# Mutating a nanobody against a Verrucomicrobiae phosphatase

The nanobody covers a surface of loops and short helical stretches on a protein tyrosine phosphatase family protein from Verrucomicrobiae. Exposed aromatic side chains lie there among acidic and basic ones. All structures and changes in binding described here are computed, and none is measured.

Target: MSNLEHIRNFLRINDQLATSGMPKPEDFVAMQRSGFEVVINLALPTSDDAVSNEGELVSAQGMTYVHIPVKFEAPQTSDFERFSRMLRACDGQKVFVHCAANFRVSAFVFLHRVRHGADRSVAEQDLTRVWEPDDRWREFLNNSLLGWGLPPLQNNSP

Starting nanobody: EVQLQASGGGLVQPGGSLRLSCAASGITGSFLLMSWYRQAPGKQREVVATITSGGRTNYQDSVEGRFTISRDMAKNTVYLQMNSLKPEDTAVYFCNAWLYDGELKNYWGQGTQVTVSS

Modelled complex:
């Protein structure tokens, strides 16, 4: 068990990628010690428990900080494309991606993985371990998938 | 105004069972995720079980097969059935909810103590 698994809604995707909700300031030291090299933040600066000097704290550990604010109520394709390009640019590095609750992050990570050939059922399982996307986010995910010629999420409710 | 009230803790022998309840009041939006966390003395608070708005459940490896999270939507209550309790399950247990009501918000209940004595 790493000391990162206590972070809100933490999920390790693979050896190179972990996701979570909002970390506490002391968690950035633990990320560096765990070998993470890049921190990507999708939360708004106004999100609950947002760390006001997060970029300074991350940079002080020698990690790269990227902030791509995504409105929970209004996800945009352009937000996803910025995120996906950034994550591709980090190939070969260990990346930590977070927002407030891992809702935005899990959705964007799902799209990124499926677009780049990950096993669809594994990617869906990881997403639904975090949450059942609400109607707005489900519509956003399905529009993205259909735009790529891929089937939409199966079973819109349990 | 949203309040979460956790109850049902107590002292139990190893192998015993407890059922925790978390009753929600002041609800004006929809629940996205409800969870049980625990915090043992000297340790960080950790997630034990989650249940999504659609009823999908997830468990920490150490409790899977022994603990069951469920909910009663009519009573706005989430439960944690804890069976086959072990001394390492000793902790203060907290309920947590993510709720959307025009903005995304997180709420914590007060803790309820669970003690498993050997």
């Amino acid at each position: 068990m790493s000391n990162l698994e206590h972070i809100r809604n933490f999920l390790r995707i693979n050896d190179q990628l972990a996701t979570s909700g909002m970390p506490k300031p002391e968690d950035f030291v633990a990320m560096q010690r765990s070998g993470f090299e890049v921190v990507i933040n999708l939360a708004l600066p106004t999100s609950d428990d947002a760390v006001s000097n997060e970029g300074e704290l991350v940079s002080a550990q020698g990690m790269t900080y990227v902030h791509i604010p995504v409105k929970f109520e209004a996800p945009q394709t352009s937000d996803f494309e910025r995120f996906s390009r950034m994550l591709r640019a980090c190939d070969g590095q260990k990346v930590f991606v977070h927002c407030a609750a891992n809702f935005r992050v899990s959705a964007f990570v799902f799209l990124h993985r499926v677009r780049h050939g990950a096993d669809r059922s594994v990617a869906e399982q990881d997403l639904t371990r975090v949450w059942e996307p609400d109607d707005r986010w489900r519509e956003f995910l399905n529009n993205s998938l259909l735009g790529w010629g891929l089937p939409p999420l199966q079973n819109n409710s349990p | 105004e949203v309040q979460l009230q956790a109850s049902g803790g107590g002292l139990v022998q190893p192998g015993g069972s407890l059922r925790l309840s978390c009753a929600a009041s002041g609800i004006t939006g929809s629940f996205l995720l409800m969870s049980w966390y625990r915090q043992a003395p000297g340790k960080q608070r950790e997630v034990v079980a989650t249940i999504t708005s659609g009823g999908r459940t997830n468990y920490q490896d150490s409790v899977e097969g022994r603990f069951t999270i469920s909910r009663d939507m009519a009573k706005n209550t989430v439960y944690l059935q804890m069976n086959s309790l072990k001394p390492e399950d000793t902790a203060v247990y907290f309920c947590n909810a993510w709720l959307y009501d025009g903005e995304l918000k997180n709420y914590w209940g007060q803790g309820t103590q669970v003690t498993v004595s050997s």

Numbering runs sequentially along each chain, without an antibody numbering scheme.

At the start, binder L32 and L33 in CDR1 and W98, Y100 and L104 in CDR3 gather around target F72 and F103. In CDR2, binder T52, R56 and N58 meet the target stretch from T128 to E132. Each trial is compared with the working design, the best so far.

## Trial 1: R to K at position 56

The variant with R to K at position 56 is predicted to bind more strongly than the starting design. The CDR2 arginine hydrogen-bonds to target T128. Lysine keeps that bond and also packs against target T128 and R129, so its slimmer tip may fit this helix better. K56 enters the working design.

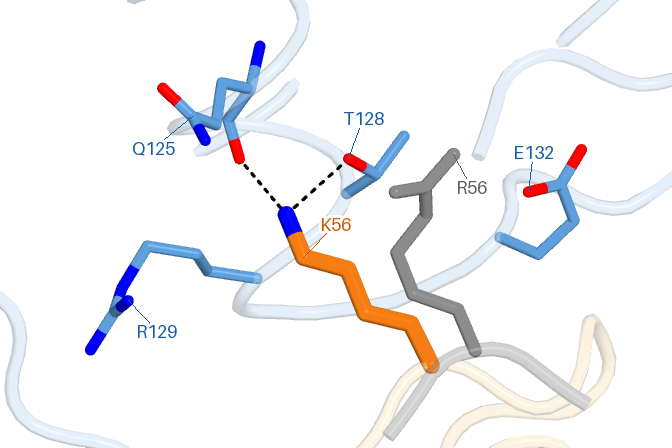
R to K at position 56 near target Q125, T128, R129 and E132, with the old side chain gray, the new one orange and the target's residues blue. Here and below, any dashes link polar atoms that lie close in one sampled model; a bond that most other predictions lack is treated as absent in the text.

## Trial 2: G to E at position 54

After G to E at position 54, the predicted affinity is much lower. This CDR2 glycine only grazes target E132 and P158, and the variant has no reliable modelled placement. Repulsion between the new carboxylate and target E132 is a plausible cause. G54 stays.

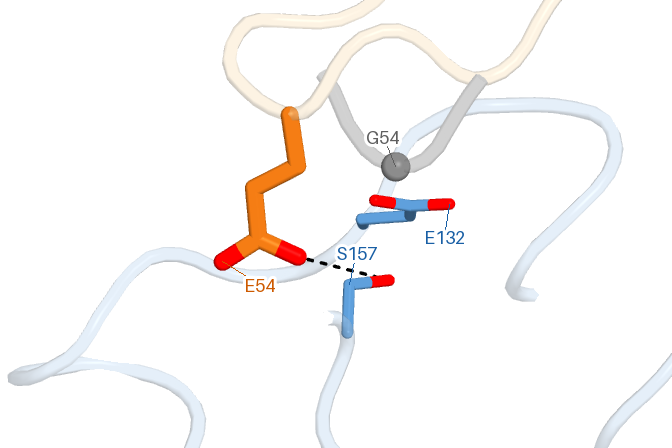
G to E at position 54, with target E132 and S157.

## Trial 3: S to G at position 53, Y to F at position 100

Next to the working design, the variant with S to G at position 53 and Y to F at position 100 is predicted to bind about equally well. Either residue at CDR2 position 53 just brushes target E132. In CDR3, phenylalanine loses tyrosine's hydrogen bond to target R136 but still packs against F72 and R136, and adds E73. Framework Q44 gains a hydrogen bond to target H6. The ring seems to matter more than its hydroxyl. Neither mutation is kept.

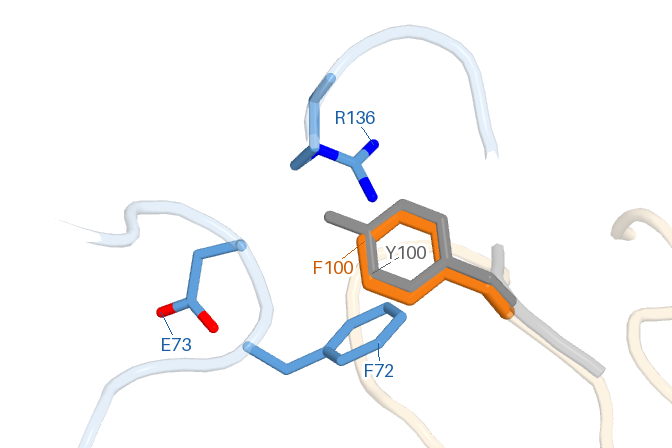
Y to F at position 100, with target F72, E73 and R136.

## Trial 4: Y to D at position 100, K to Y at position 105

For predicted binding, Y to D at position 100 with K to Y at position 105 is severely detrimental. No trustworthy complex emerges. The pair removes the ring lying against target F72 and R136, along with a CDR3 lysine in faint contact with target D48. Losing the ring is the more obvious suspect, but this trial cannot separate the two. Both are discarded.

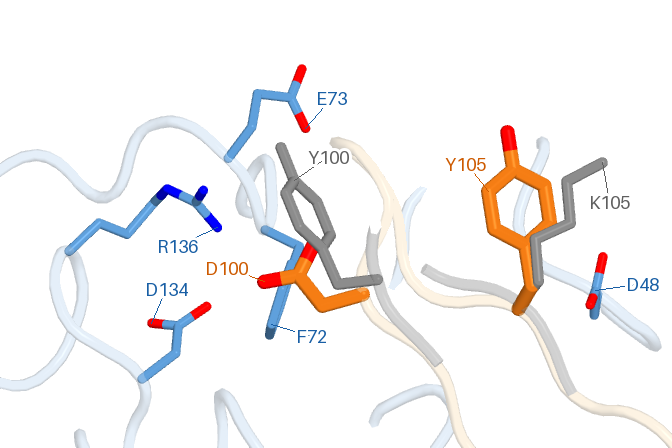
Y to D at position 100 and K to Y at position 105, laid onto the earlier design's pose, with target D48, F72, E73, D134 and R136.

## Trial 5: L to F at position 104

The computed binding call for L to F at position 104 is greatly weakened relative to the working design. This CDR3 leucine rests against target F72 and F103, whereas the variant cannot be placed with confidence. Phenylalanine is also hydrophobic, so the likely problem is a larger, rigid side chain in a tight space. L104 stays.

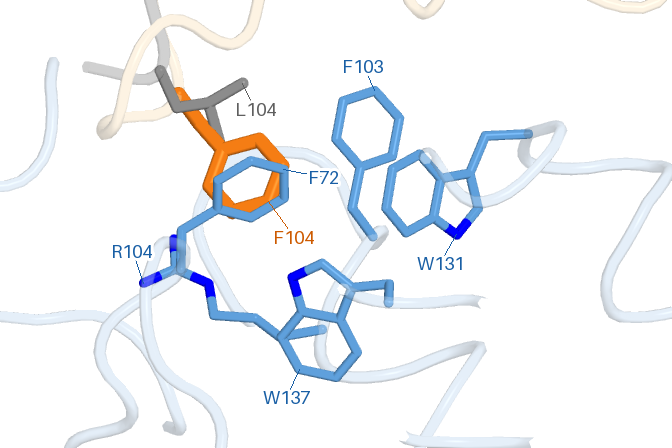
L to F at position 104, laid onto the earlier design's pose, with target F72, F103, R104, W131 and W137.

## Trial 6: L to H at position 33, L to K at position 104

Together, L to H at position 33 and L to K at position 104 are predicted to destabilize the complex severely. Both leucines pack against target F103, and L104 also meets F72. The variant's binding position is uncertain. Polar or charged groups probably pay a high price for shedding water at this nonpolar patch, though each mutation's share is unknown. Both leucines remain.

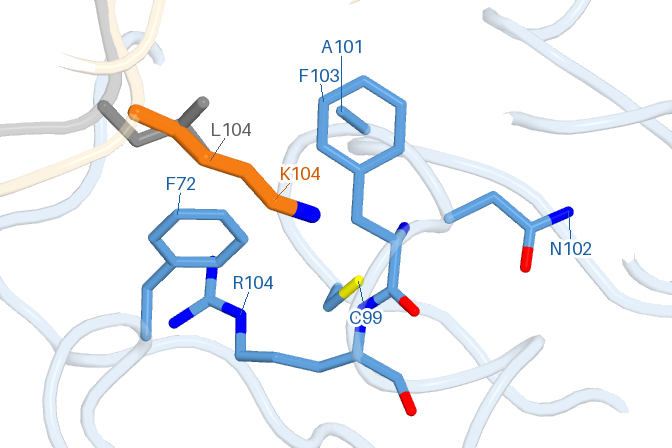
L to K at position 104, laid onto the earlier design's pose, with target F72, C99, A101, N102, F103 and R104.

## Trial 7: G to N at position 54

The variant with G to N at position 54 is expected to bind more weakly than the working design. Asparagine packs against target E132, which glycine only skims, and binder Q44 again hydrogen-bonds to target H6. These added contacts do not explain the loss. A side chain here may carry a cost that asparagine fails to repay. The mutation is dropped.

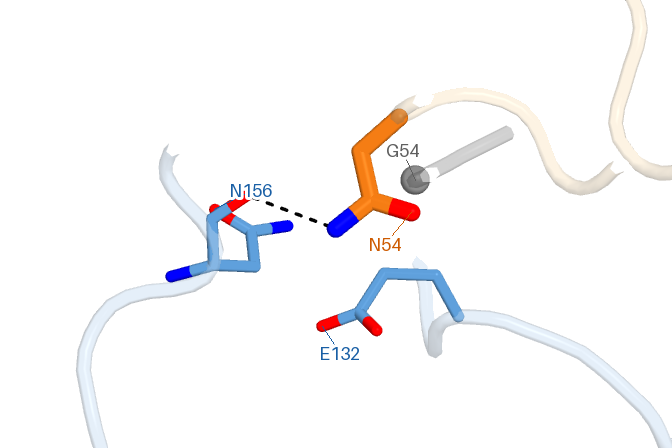
G to N at position 54, with target E132 and N156.

## Trial 8: Y to E at position 100

After Y to E at position 100, the modelled affinity is far lower. Tyrosine lies against target F72 and hydrogen-bonds to R136, while glutamate yields no dependable pose. An acid might pair with R136, but it offers no flat face to F72 and brings negative charge toward target E73. As in trial 4, the site appears to need its ring. Y100 stays.

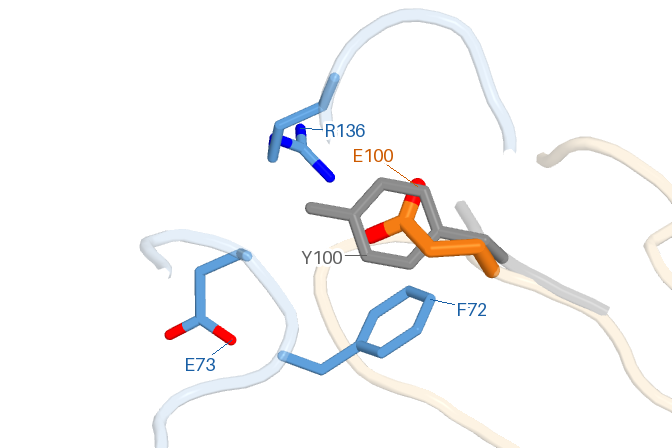
Y to E at position 100, with target F72, E73 and R136.

## Trial 9: N to T at position 58

Next to the working design, the variant with N to T at position 58 is predicted to bind about as well. The CDR2 asparagine hydrogen-bonds to the backbone of target R129, which threonine hardly reaches. That bond apparently contributes little, perhaps because water can replace it. N58 is retained.

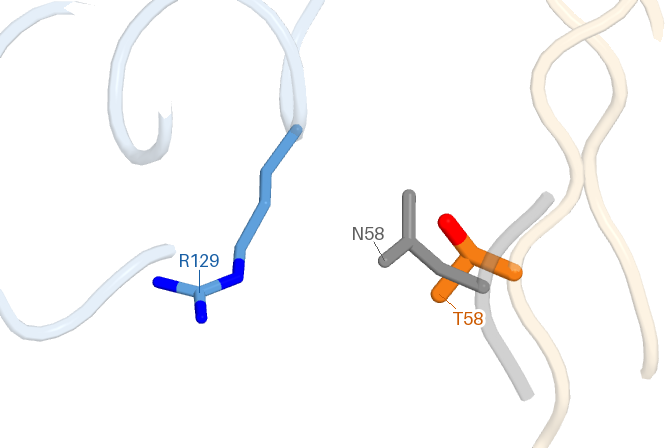
N to T at position 58, with target R129.

## Trial 10: G to R at position 54, Y to F at position 100

For predicted binding, G to R at position 54 with Y to F at position 100 is beneficial. Where glycine made only glancing contact, R54 packs against target E132 and N156, hydrogen-bonds through its own backbone to E132, and bonds to the backbone of N156. It also comes close to the like charge of target R138. F100 again trades the hydrogen bond to target R136 for packing against E73, and the bond from binder Q44 to target H6 reappears.

A long, basic side chain may suit the vicinity of target E132 where glutamate and asparagine do not. R54 is never tried alone, however, so the gain belongs to the pair. Both enter the working design.

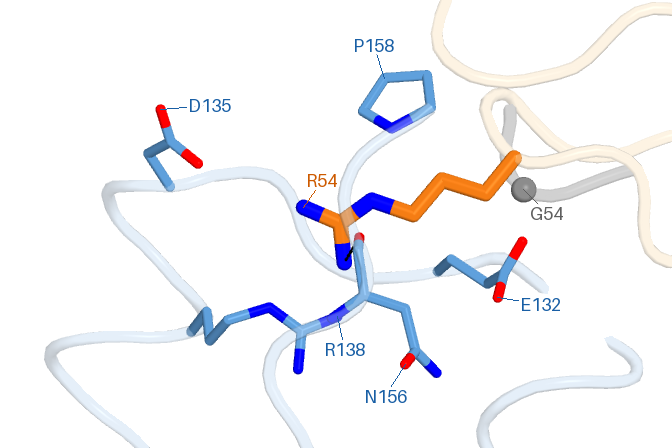
G to R at position 54, with target E132, D135, R138, N156 and P158.

## Trial 11: K to S at position 56

The computed binding call for K to S at position 56 is weakened relative to the working design. Serine gains a hydrogen bond to target E132 but gives up lysine's bond and packing with T128. This position seems to need the reach that both lysine and arginine provide. K56 stays.

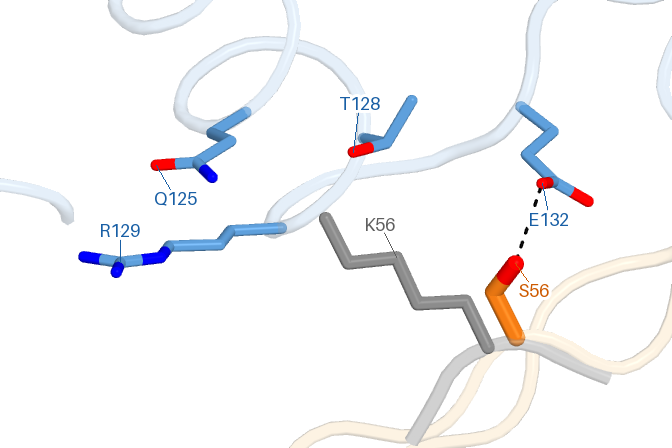
K to S at position 56, with target Q125, T128, R129 and E132.

## Trial 12: N to D at position 106

N to D at position 106 is predicted to stabilize the complex. The CDR3 asparagine makes only light contact with target R8 and D48. Aspartate, nearly the same shape, forms a salt bridge with R8, so complementary charge is the likely source of the gain. D106 is carried forward.

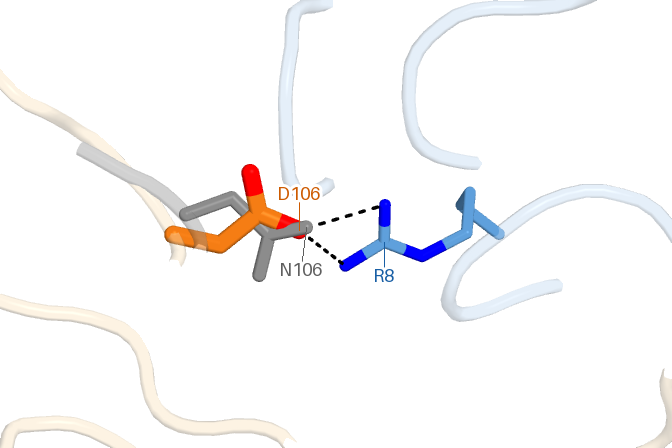
N to D at position 106, with target R8.

## Trial 13: T to G at position 52

The variant with T to G at position 52 is expected to bind more strongly than the working design. Threonine packs against target W131 and E132 and hydrogen-bonds to E132, and glycine gives up nearly all of this. In exchange, the backbones of binder G55 and K56 gain hydrogen bonds to E132. Removing the side chain may let CDR2 settle around the glutamate. G52 joins the working design.

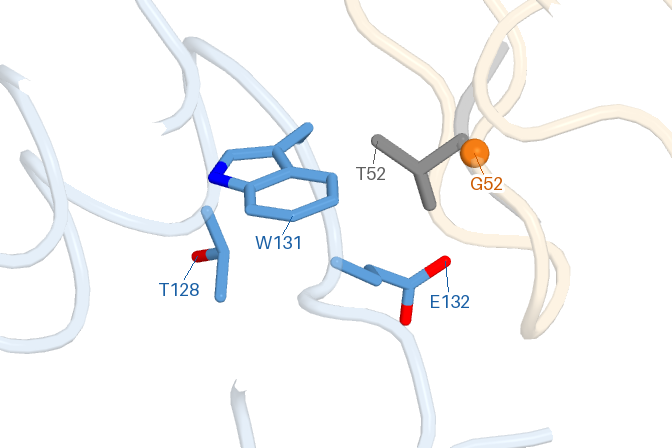
T to G at position 52, with target T128, W131 and E132.

## Trial 14: D to W at position 106

After D to W at position 106, the predicted affinity is much lower. Tryptophan packs against target R8 and removes the like-charge approach to target D49, but the salt bridge is gone. Charge pairing appears more valuable here than added surface, and the bulky ring may also fit poorly. D106 stays.

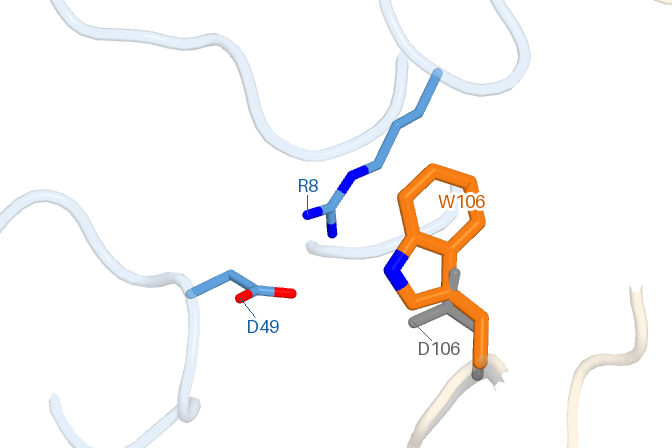
D to W at position 106, with target R8 and D49.

## Trial 15: S to G at position 53

Next to the working design, the variant with S to G at position 53 is expected to bind about equally well. Serine now hydrogen-bonds to the backbone of target E132, a residue that glycine only brushes. The bond seems dispensable, perhaps because the rest of CDR2 already holds E132. S53 is retained.

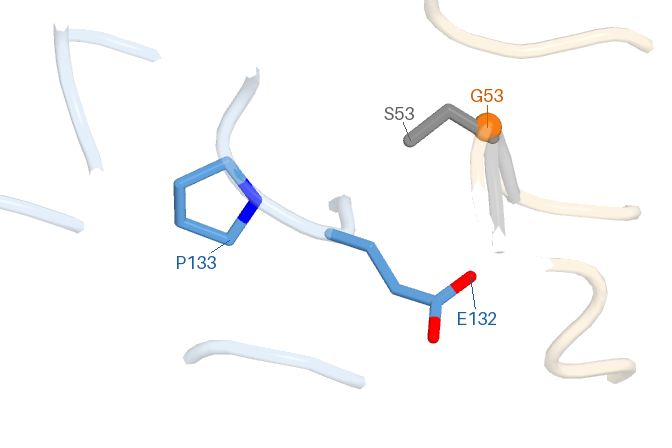
S to G at position 53, with target E132 and P133.

## Trial 16: L to I at position 104, K to E at position 105

For predicted binding, L to I at position 104 with K to E at position 105 is strongly detrimental. Isoleucine, branched nearer the backbone, keeps the contact with target F72 but loses F103. Glutamate puts a negative charge near target D48, which lysine only grazed. Poorer packing, repulsion or both could be responsible. Neither mutation is kept.

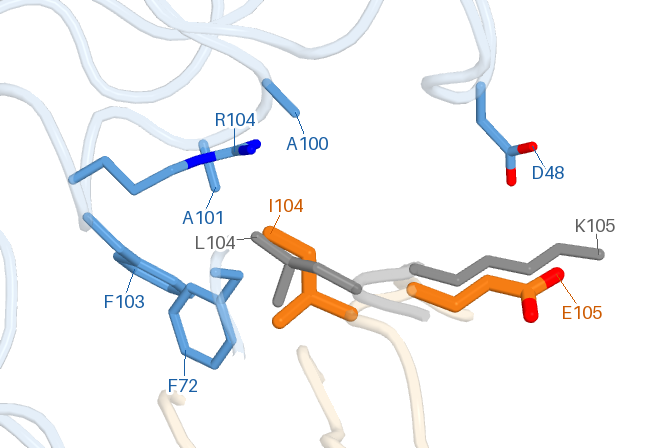
L to I at position 104 and K to E at position 105, with target D48, F72, A100, A101, F103 and R104.

## Trial 17: L to M at position 32

The computed binding call for L to M at position 32 is essentially unchanged relative to the working design. Methionine keeps the CDR1 leucine's packing against target F72, F103 and D134 and extends to W131. Either nonpolar side chain appears adequate, and the extra contact brings no clear gain. L32 stays.

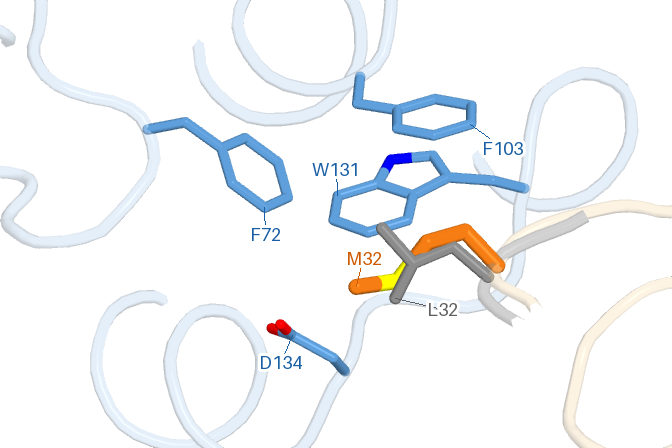
L to M at position 32, with target F72, F103, W131 and D134.

## The final design

The best design is the one from trial 13, carrying G52, R54, K56, F100 and D106. It is predicted to bind far better than the starting nanobody, and its interface is modelled with confidence.

Final nanobody: EVQLQASGGGLVQPGGSLRLSCAASGITGSFLLMSWYRQAPGKQREVVATIGSRGKTNYQDSVEGRFTISRDMAKNTVYLQMNSLKPEDTAVYFCNAWLFDGELKDYWGQGTQVTVSS

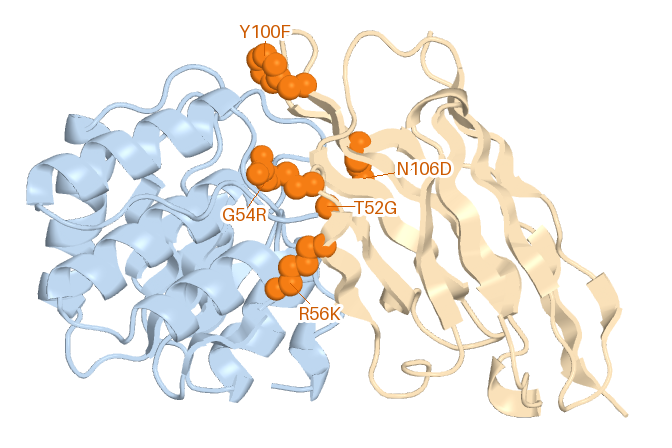
The whole final complex, with the target pale blue, the binder pale orange and the side chains that differ from the start as orange spheres.

## What this target wants from a binder

The predictions favor a closely fitted nonpolar cluster on target F72 and F103. That means leucine at binder position 104, tyrosine or phenylalanine at 100, and leucine or methionine at 32. Binder L33 and W98 complete the cluster, although L33 is changed only in a pair and W98 is never varied.

Around target E132, they favor a CDR2 that offers backbone hydrogen bonds, with glycine at position 52 and arginine at 54, the latter supported only alongside F100. Lysine is the best side chain tried at position 56, reaching target T128, and aspartate the best at 106, pairing with target R8. Positions 53 and 58 tolerate the small substitutions tried.

The predictions disfavor acids at binder positions 54 and 100, asparagine at 54, serine at 56, and bulky rings at 104 and 106. They also disfavor replacing L104 with lysine alongside H33, or with isoleucine alongside E105. Added contacts alone are a poor guide here, as modelled binding seems to depend more on matching shape and charge.